Researcher: The target is a DUF2185 domain-containing protein from Pseudomonadota, possibly a single domain of it: MNPWPFSDPPNIAVIANKNFFTGDNWIAYVSHDEDDGGWQFHGPESNPSESDMVLVSLASIAEHDPNVCALADLPLGWRAWRDTKESIWQRAPA

The starting binder is a nanobody: QVQLVETGGGLVQPGGSLRLSCTASGFTVSENMMTWYRQAPGKQRELVAVIGAKNGTTNYTDSVRGRFTISRDNTKNMVYLQMNSLKPEDTAVYYCNVKGSKSWGQGTQVTVSS

Structure prediction before any mutation:
Amino acid sequence: MNPWPFSDPPNIAVIANKNFFTGDNWIAYVSHDEDDGGWQFHGPESNPSESDMVLVSLASIAEHDPNVCALADLPLGWRAWRDTKESIWQRAPA
Amino acid sequence: QVQLVETGGGLVQPGGSLRLSCTASGFTVSENMMTWYRQAPGKQRELVAVIGAKNGTTNYTDSVRGRFTISRDNTKNMVYLQMNSLKPEDTAVYYCNVKGSKSWGQGTQVTVSS
């Protein structure tokens, strides 16, 4: 049993894109937002549609793609991205 | 410049309803993603509901889905949270905000108690 790696509780709501749960997309872009302390998880598209936005638990993101747990230490106001689902995360301030 | 004033909180019995209002100034509600958060004593602030810019697509956390409804009135530059079937675990200070802003209102207290 792996300990929960985020400082945020597993059941907090985060902004995500429904397409990476049911399609061929992957989580390609992550932000840890300074404005509200929240997280956003997006696919590879440059201009995601707001109709694809969903609120899910942070735990459901980690269950769907455990690789995002590598970002548990991503600071507030930072973003991370990767070119493919197999790529290492790149990080930068937002 | 960004200001948000939450009203409509109060004391209500379990199963009751309340409608929260959010008066926004310094920005246009319909051009921005608007959010409701709540914070119970000793807990982290949690996102409860969102309404998207332009199209107004709504989404909710699982704990409130089917009970709460976020909406907006673009002519009054206001956002609402209709809360039905209230439970004691909904007791919190409720805040509205605009995504991207660090400016917060004072919030409005909702207490659900038998």

How does it sit on the target?

Modeller: The structures and the scores that rank them are computed predictions, not laboratory measurements. Numbering is sequential along each chain, with no antibody scheme.

The binder's CDR3 loop faces an acidic stretch of the target, D33 through D36, where binder K99 and K102 form salt bridges. Framework residues Y37 and W104 rest against target D36. CDR2 hydrogen-bonds to target E50, while binder M33, L47 and V50 cover a hydrophobic patch at target M53 and L55.

Researcher: The first round is G52L, in CDR2. What happens?

Modeller: The ranking is essentially unchanged, so the starting design stays as the baseline. Glycine only grazes target E50 and M53. Leucine rests against E50, but binder G56 loses its backbone hydrogen bond to that residue, and binder V50 loses contact with target M53. The gain and losses may cancel.

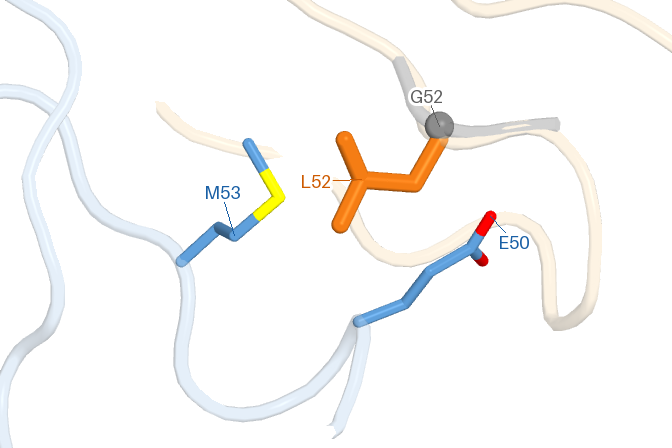
G52L near target E50 and M53, with the old residue in gray, the new side chain in orange and target residues in blue. Each close-up shows one of several predicted models, with close polar atoms joined by dashes; the text follows the consensus of the predictions, so the two can differ.

Researcher: What about S101P, in CDR3?

Modeller: It ranks far lower. Serine only brushes target D35, and the proline variant cannot be placed reliably. Proline restricts the backbone, so it may distort the loop that presents binder K99 and K102.

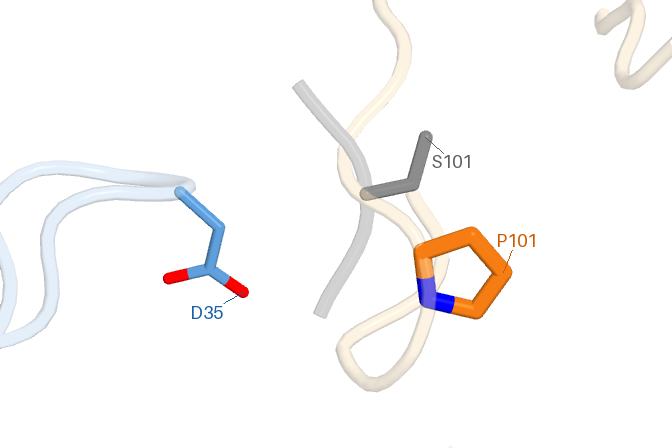
S101P laid onto the baseline pose, beside target D35.

Researcher: And N55K, in CDR2?

Modeller: Predicted affinity decreases. Binder N55 has a backbone hydrogen bond to target E50. Lysine might seem a natural partner for that glutamate, but the variant's pose is uncertain, so contacts cannot explain the decline.

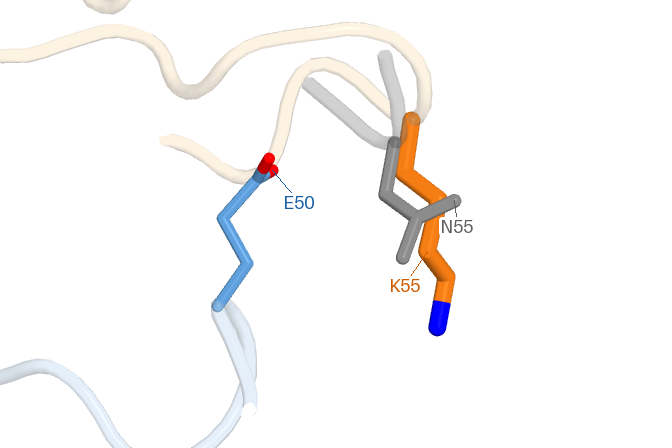
N55K with target E50.

Researcher: How does A53E, in the same loop, fare?

Modeller: It ranks higher and becomes the baseline. Glutamate keeps alanine's backbone hydrogen bond to target E50, and binder T57 gains backbone and side-chain hydrogen bonds to that residue. An acid beside another acid offers no obvious attraction, so the benefit may come from how the loop settles.

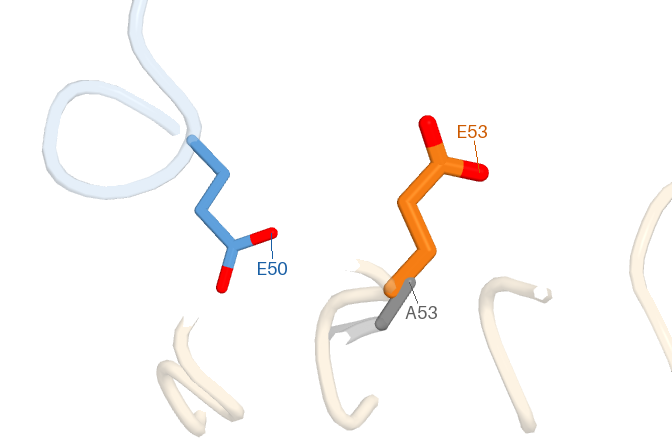
A53E beside target E50.

Researcher: What does N59T do, further along CDR2?

Modeller: It is predicted to stabilize the complex, and is carried forward with A53E. Asparagine hydrogen-bonds to the backbone of target M53, whereas threonine lies against M53 and L55. Binder K54 gains contact with target E50, although binder G56 and T57 lose their hydrogen bonds to it. Threonine's methyl group plausibly suits the hydrophobic patch well enough to outweigh those losses.

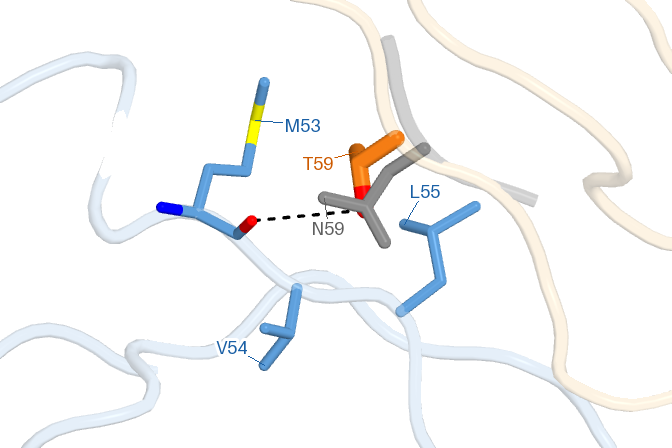
N59T with target M53, V54 and L55.

Researcher: And K54Y, also in CDR2?

Modeller: The predicted effect is strongly negative. Lysine lies along target E50 and has a backbone hydrogen bond to it, while the tyrosine variant has no dependable pose. A flexible, positive side chain may suit that acidic neighbour better than a bulky ring.

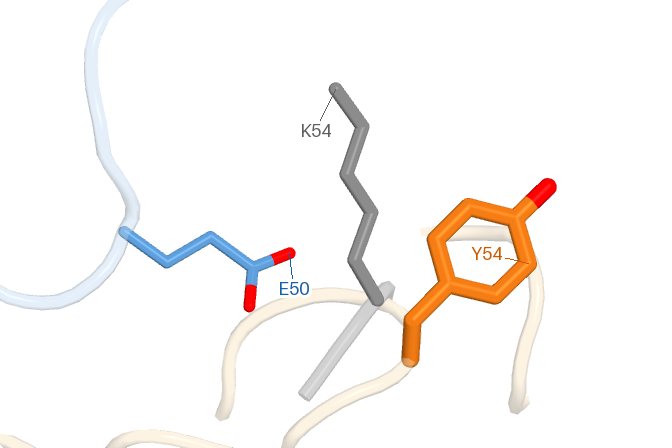
K54Y next to target E50.

Researcher: What comes of the nearby substitution T57R?

Modeller: It is inferior by the score. Threonine contacts target E50, and arginine reaches both E50 and S51. The contacts do not explain the drop, but touching more of the target is no guarantee of a better prediction.

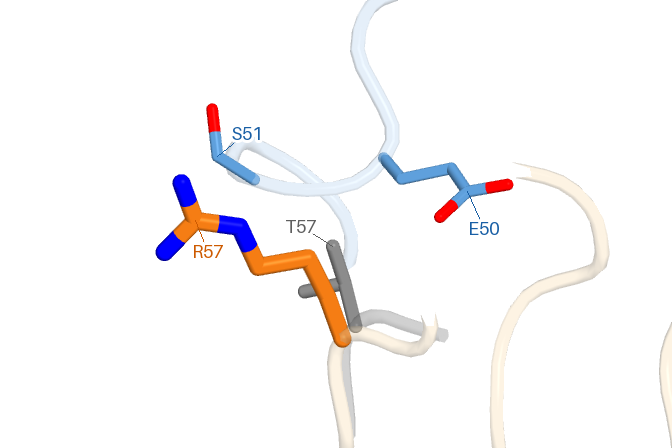
T57R with target E50 and S51.

Researcher: Back at binder position 59, how does T59F compare?

Modeller: Predicted affinity decreases sharply. Threonine fits against target M53 and L55, but with phenylalanine no trustworthy arrangement emerges. The ring may be too large for this spot, even though the surface is hydrophobic.

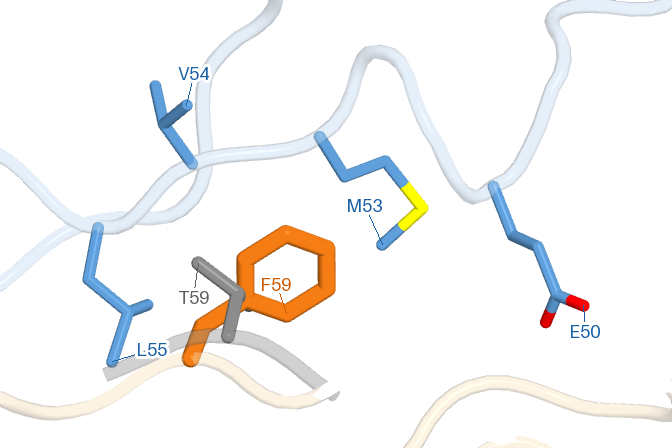
T59F among target E50, M53, V54 and L55.

Researcher: What about M33R, in CDR1?

Modeller: Predicted affinity increases, and M33R joins A53E and N59T in the baseline. Methionine's contact with target M53 gives way to a hydrogen bond from arginine to target Q40, suggesting that a long hydrogen-bond donor is useful here.

Elsewhere, binder Q44 trades contact with target P9 for a hydrogen bond to target D8. Binder T57 regains a hydrogen bond to target E50, binder K54 stops resting against it, and binder E53 comes close to its like charge. The gain may reflect the balance of these shifts.

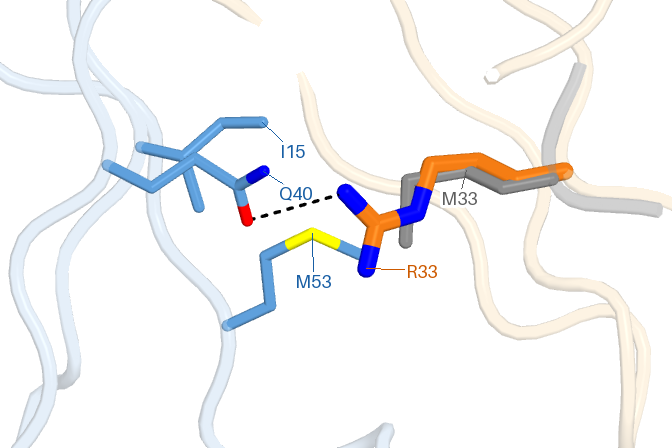
M33R with target I15, Q40 and M53.

Researcher: How does V50S, at the start of CDR2, turn out?

Modeller: It is predicted to destabilize the complex greatly. Binder V50 nestles against target M53 and L55, and the serine variant's placement is unresolved. A small, polar side chain probably leaves that hydrophobic patch poorly covered.

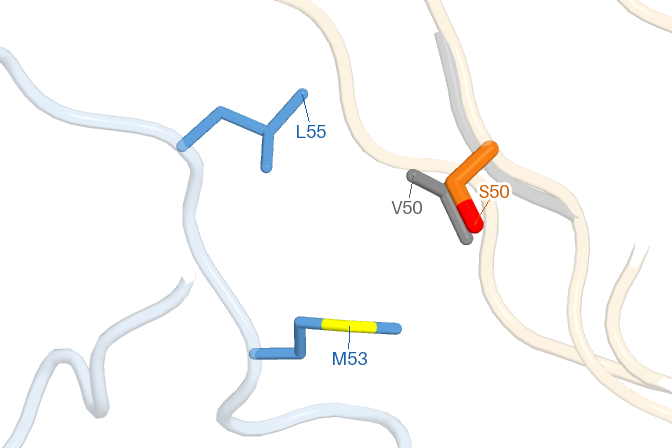
V50S laid onto the baseline pose, with target M53 and L55.

Researcher: And K99Q, in CDR3?

Modeller: That ranks much lower. Lysine forms salt bridges with target D33, D35 and D36. The glutamine variant has no reliable pose, but a neutral amide would be expected to compensate poorly for those clustered negative charges.

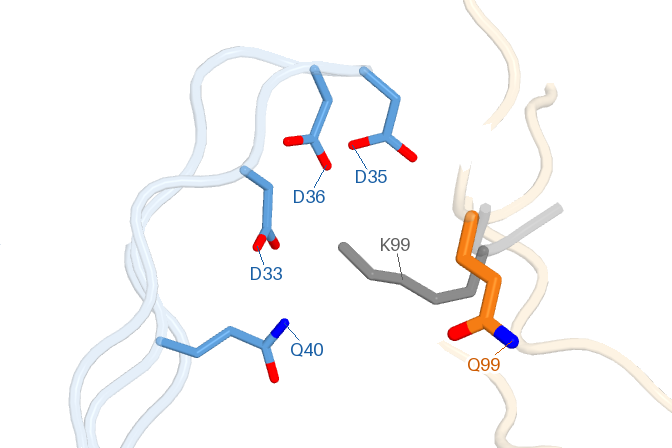
K99Q with target D33, D35, D36 and Q40.

Researcher: T59N restores the starting residue in CDR2. What is its effect on this baseline?

Modeller: It is far inferior by the score. Threonine's fit against target M53 and L55 gives way to an uncertain pose, so asparagine's earlier hydrogen bond cannot be assumed to return. Threonine is thus favored over asparagine both before and after M33R.

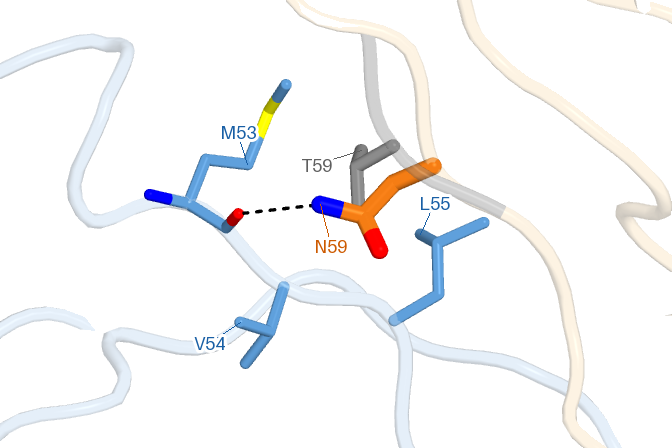
T59N beside target M53, V54 and L55.

Researcher: What does K99R do in CDR3?

Modeller: The predicted effect is large and negative. Arginine keeps the charge that lysine offers to target D33, D35 and D36, yet the variant cannot be positioned with confidence. Taken with K99Q, this suggests that the site needs lysine's compact charged tip, which arginine's broad, flat group may not mimic.

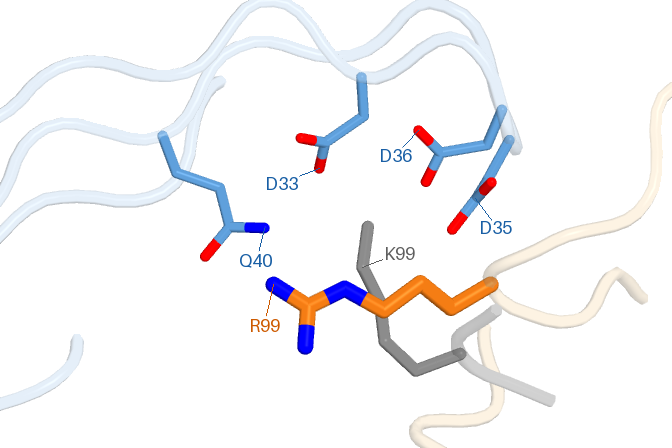
K99R among target D33, D35, D36 and Q40.

Researcher: And its neighbour, G100N?

Modeller: Predicted affinity decreases steeply. Glycine makes a backbone hydrogen bond to target D35, and the variant's contacts are uncertain. An added side chain may crowd this close approach or disfavor the backbone shape it requires.

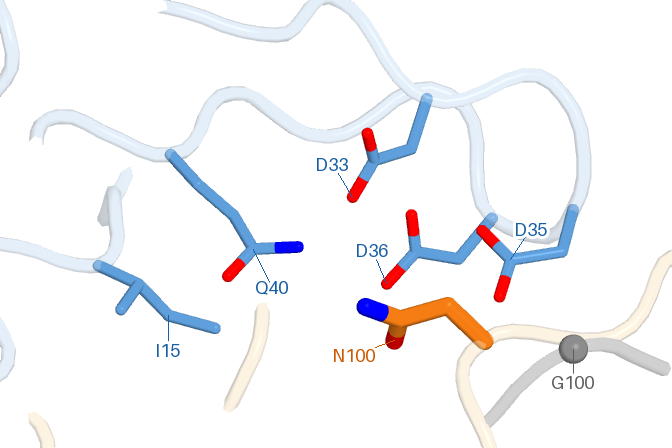
G100N laid onto the baseline pose, with target I15, D33, D35, D36 and Q40.

Researcher: How does the round with R33L, in CDR1, go?

Modeller: The variant ranks far below the baseline. Arginine's hydrogen bond to target Q40 disappears, and leucine only skims target M53. Binder T57 also loses its hydrogen bond to target E50. Leucine seems to supply neither arginine's polar contact nor methionine's packing.

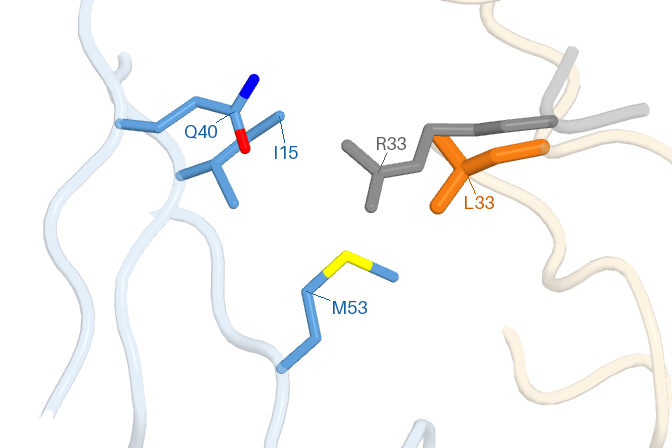
R33L near target I15, Q40 and M53.

Researcher: What about T59M, in CDR2?

Modeller: It ranks lower. Methionine touches target V54 as well as M53 and L55, which threonine already reaches. However, binder V50 loses contact with target M53, binder T57 loses its hydrogen bond to target E50, and binder L47 moves from target I15 to A13. The longer side chain may make its contacts at its neighbours' expense.

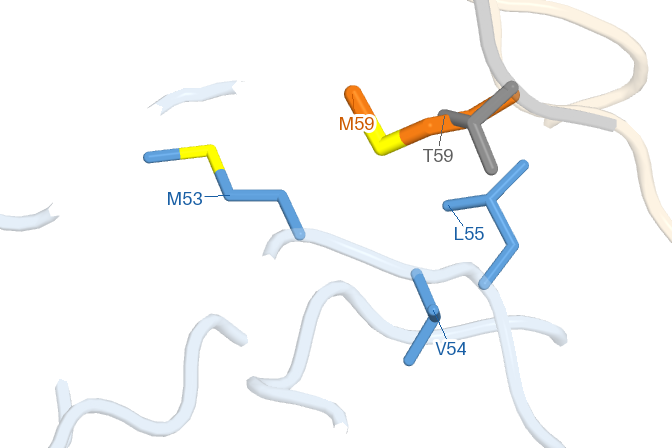
T59M with target M53, V54 and L55.

Researcher: And the CDR1 substitution R33H?

Modeller: It is predicted to destabilize the complex severely. No credible pose shows what replaces arginine's hydrogen bond to target Q40. Histidine can form hydrogen bonds, but it is shorter and usually neutral, so it may fail to reach the same partner.

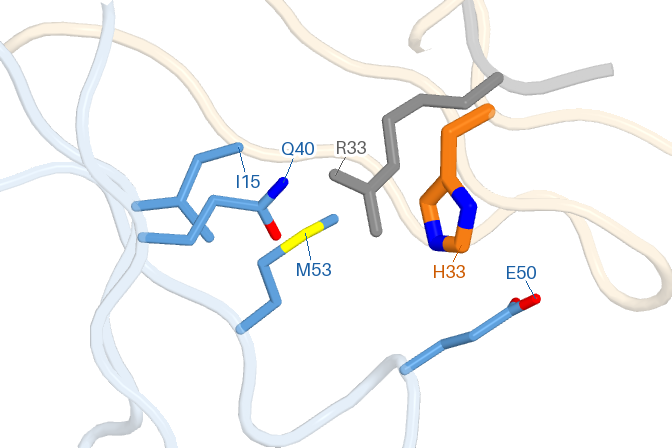
R33H with target I15, Q40, E50 and M53.

Researcher: What happens with G52P, in CDR2?

Modeller: By the score, it is greatly inferior. Glycine makes only glancing contact with target E50, and the proline variant's placement is unclear. Since leucine is tolerated here in the starting design, proline's backbone constraint is a likelier cause than size alone.

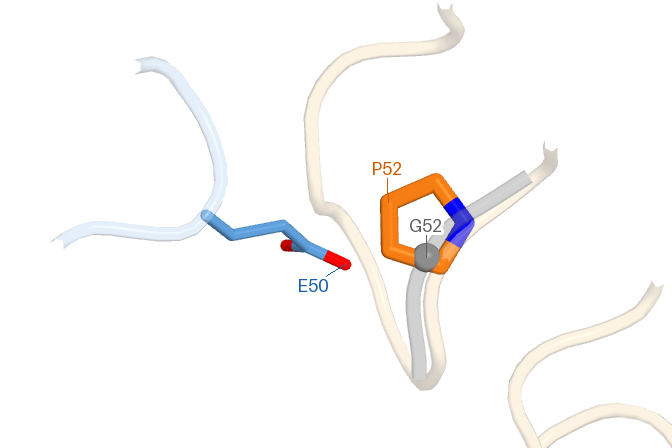
G52P laid onto the baseline pose, beside target E50.

Researcher: Which design is best overall?

Modeller: The one carrying A53E, N59T and M33R. It ranks far higher than the start, and its interface is predicted with confidence. Its sequence is: QVQLVETGGGLVQPGGSLRLSCTASGFTVSENRMTWYRQAPGKQRELVAVIGEKNGTTTYTDSVRGRFTISRDNTKNMVYLQMNSLKPEDTAVYYCNVKGSKSWGQGTQVTVSS

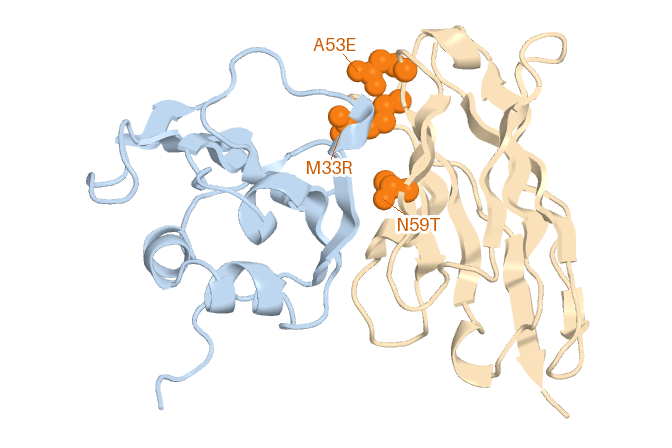
The whole final complex, with the target in pale blue, the binder in pale orange and the side chains from M33R, A53E and N59T as orange spheres.

Researcher: What does this target want from a binder?

Modeller: At the acidic stretch, the predictions favor lysine at binder position 99, facing target D33, D35 and D36, followed by glycine at 100. Binder K102 pairs with target E34, and binder Y37 and W104 meet target D36, though no substitution tests those positions.

Over target M53 and L55, they favor compact side chains with some nonpolar surface: valine at binder position 50 and threonine at 59. At binder position 33 they prefer arginine, which reaches target Q40. Around target E50, the modelled interface uses backbone hydrogen bonds from binder E53, K54 and N55, plus a hydrogen bond from T57. Glutamate is preferred to alanine at binder position 53, apparently for indirect reasons.

The predictions argue against giving the binder proline at 52 or 101, serine at 50, tyrosine at 54, leucine or histidine at 33, or asparagine or bulky residues at 59. They also discourage choosing by charge alone. Although the site is acidic, N55K, T57R and K99R all rank lower, so positive charge appears to help only where the side chain's shape and reach also fit.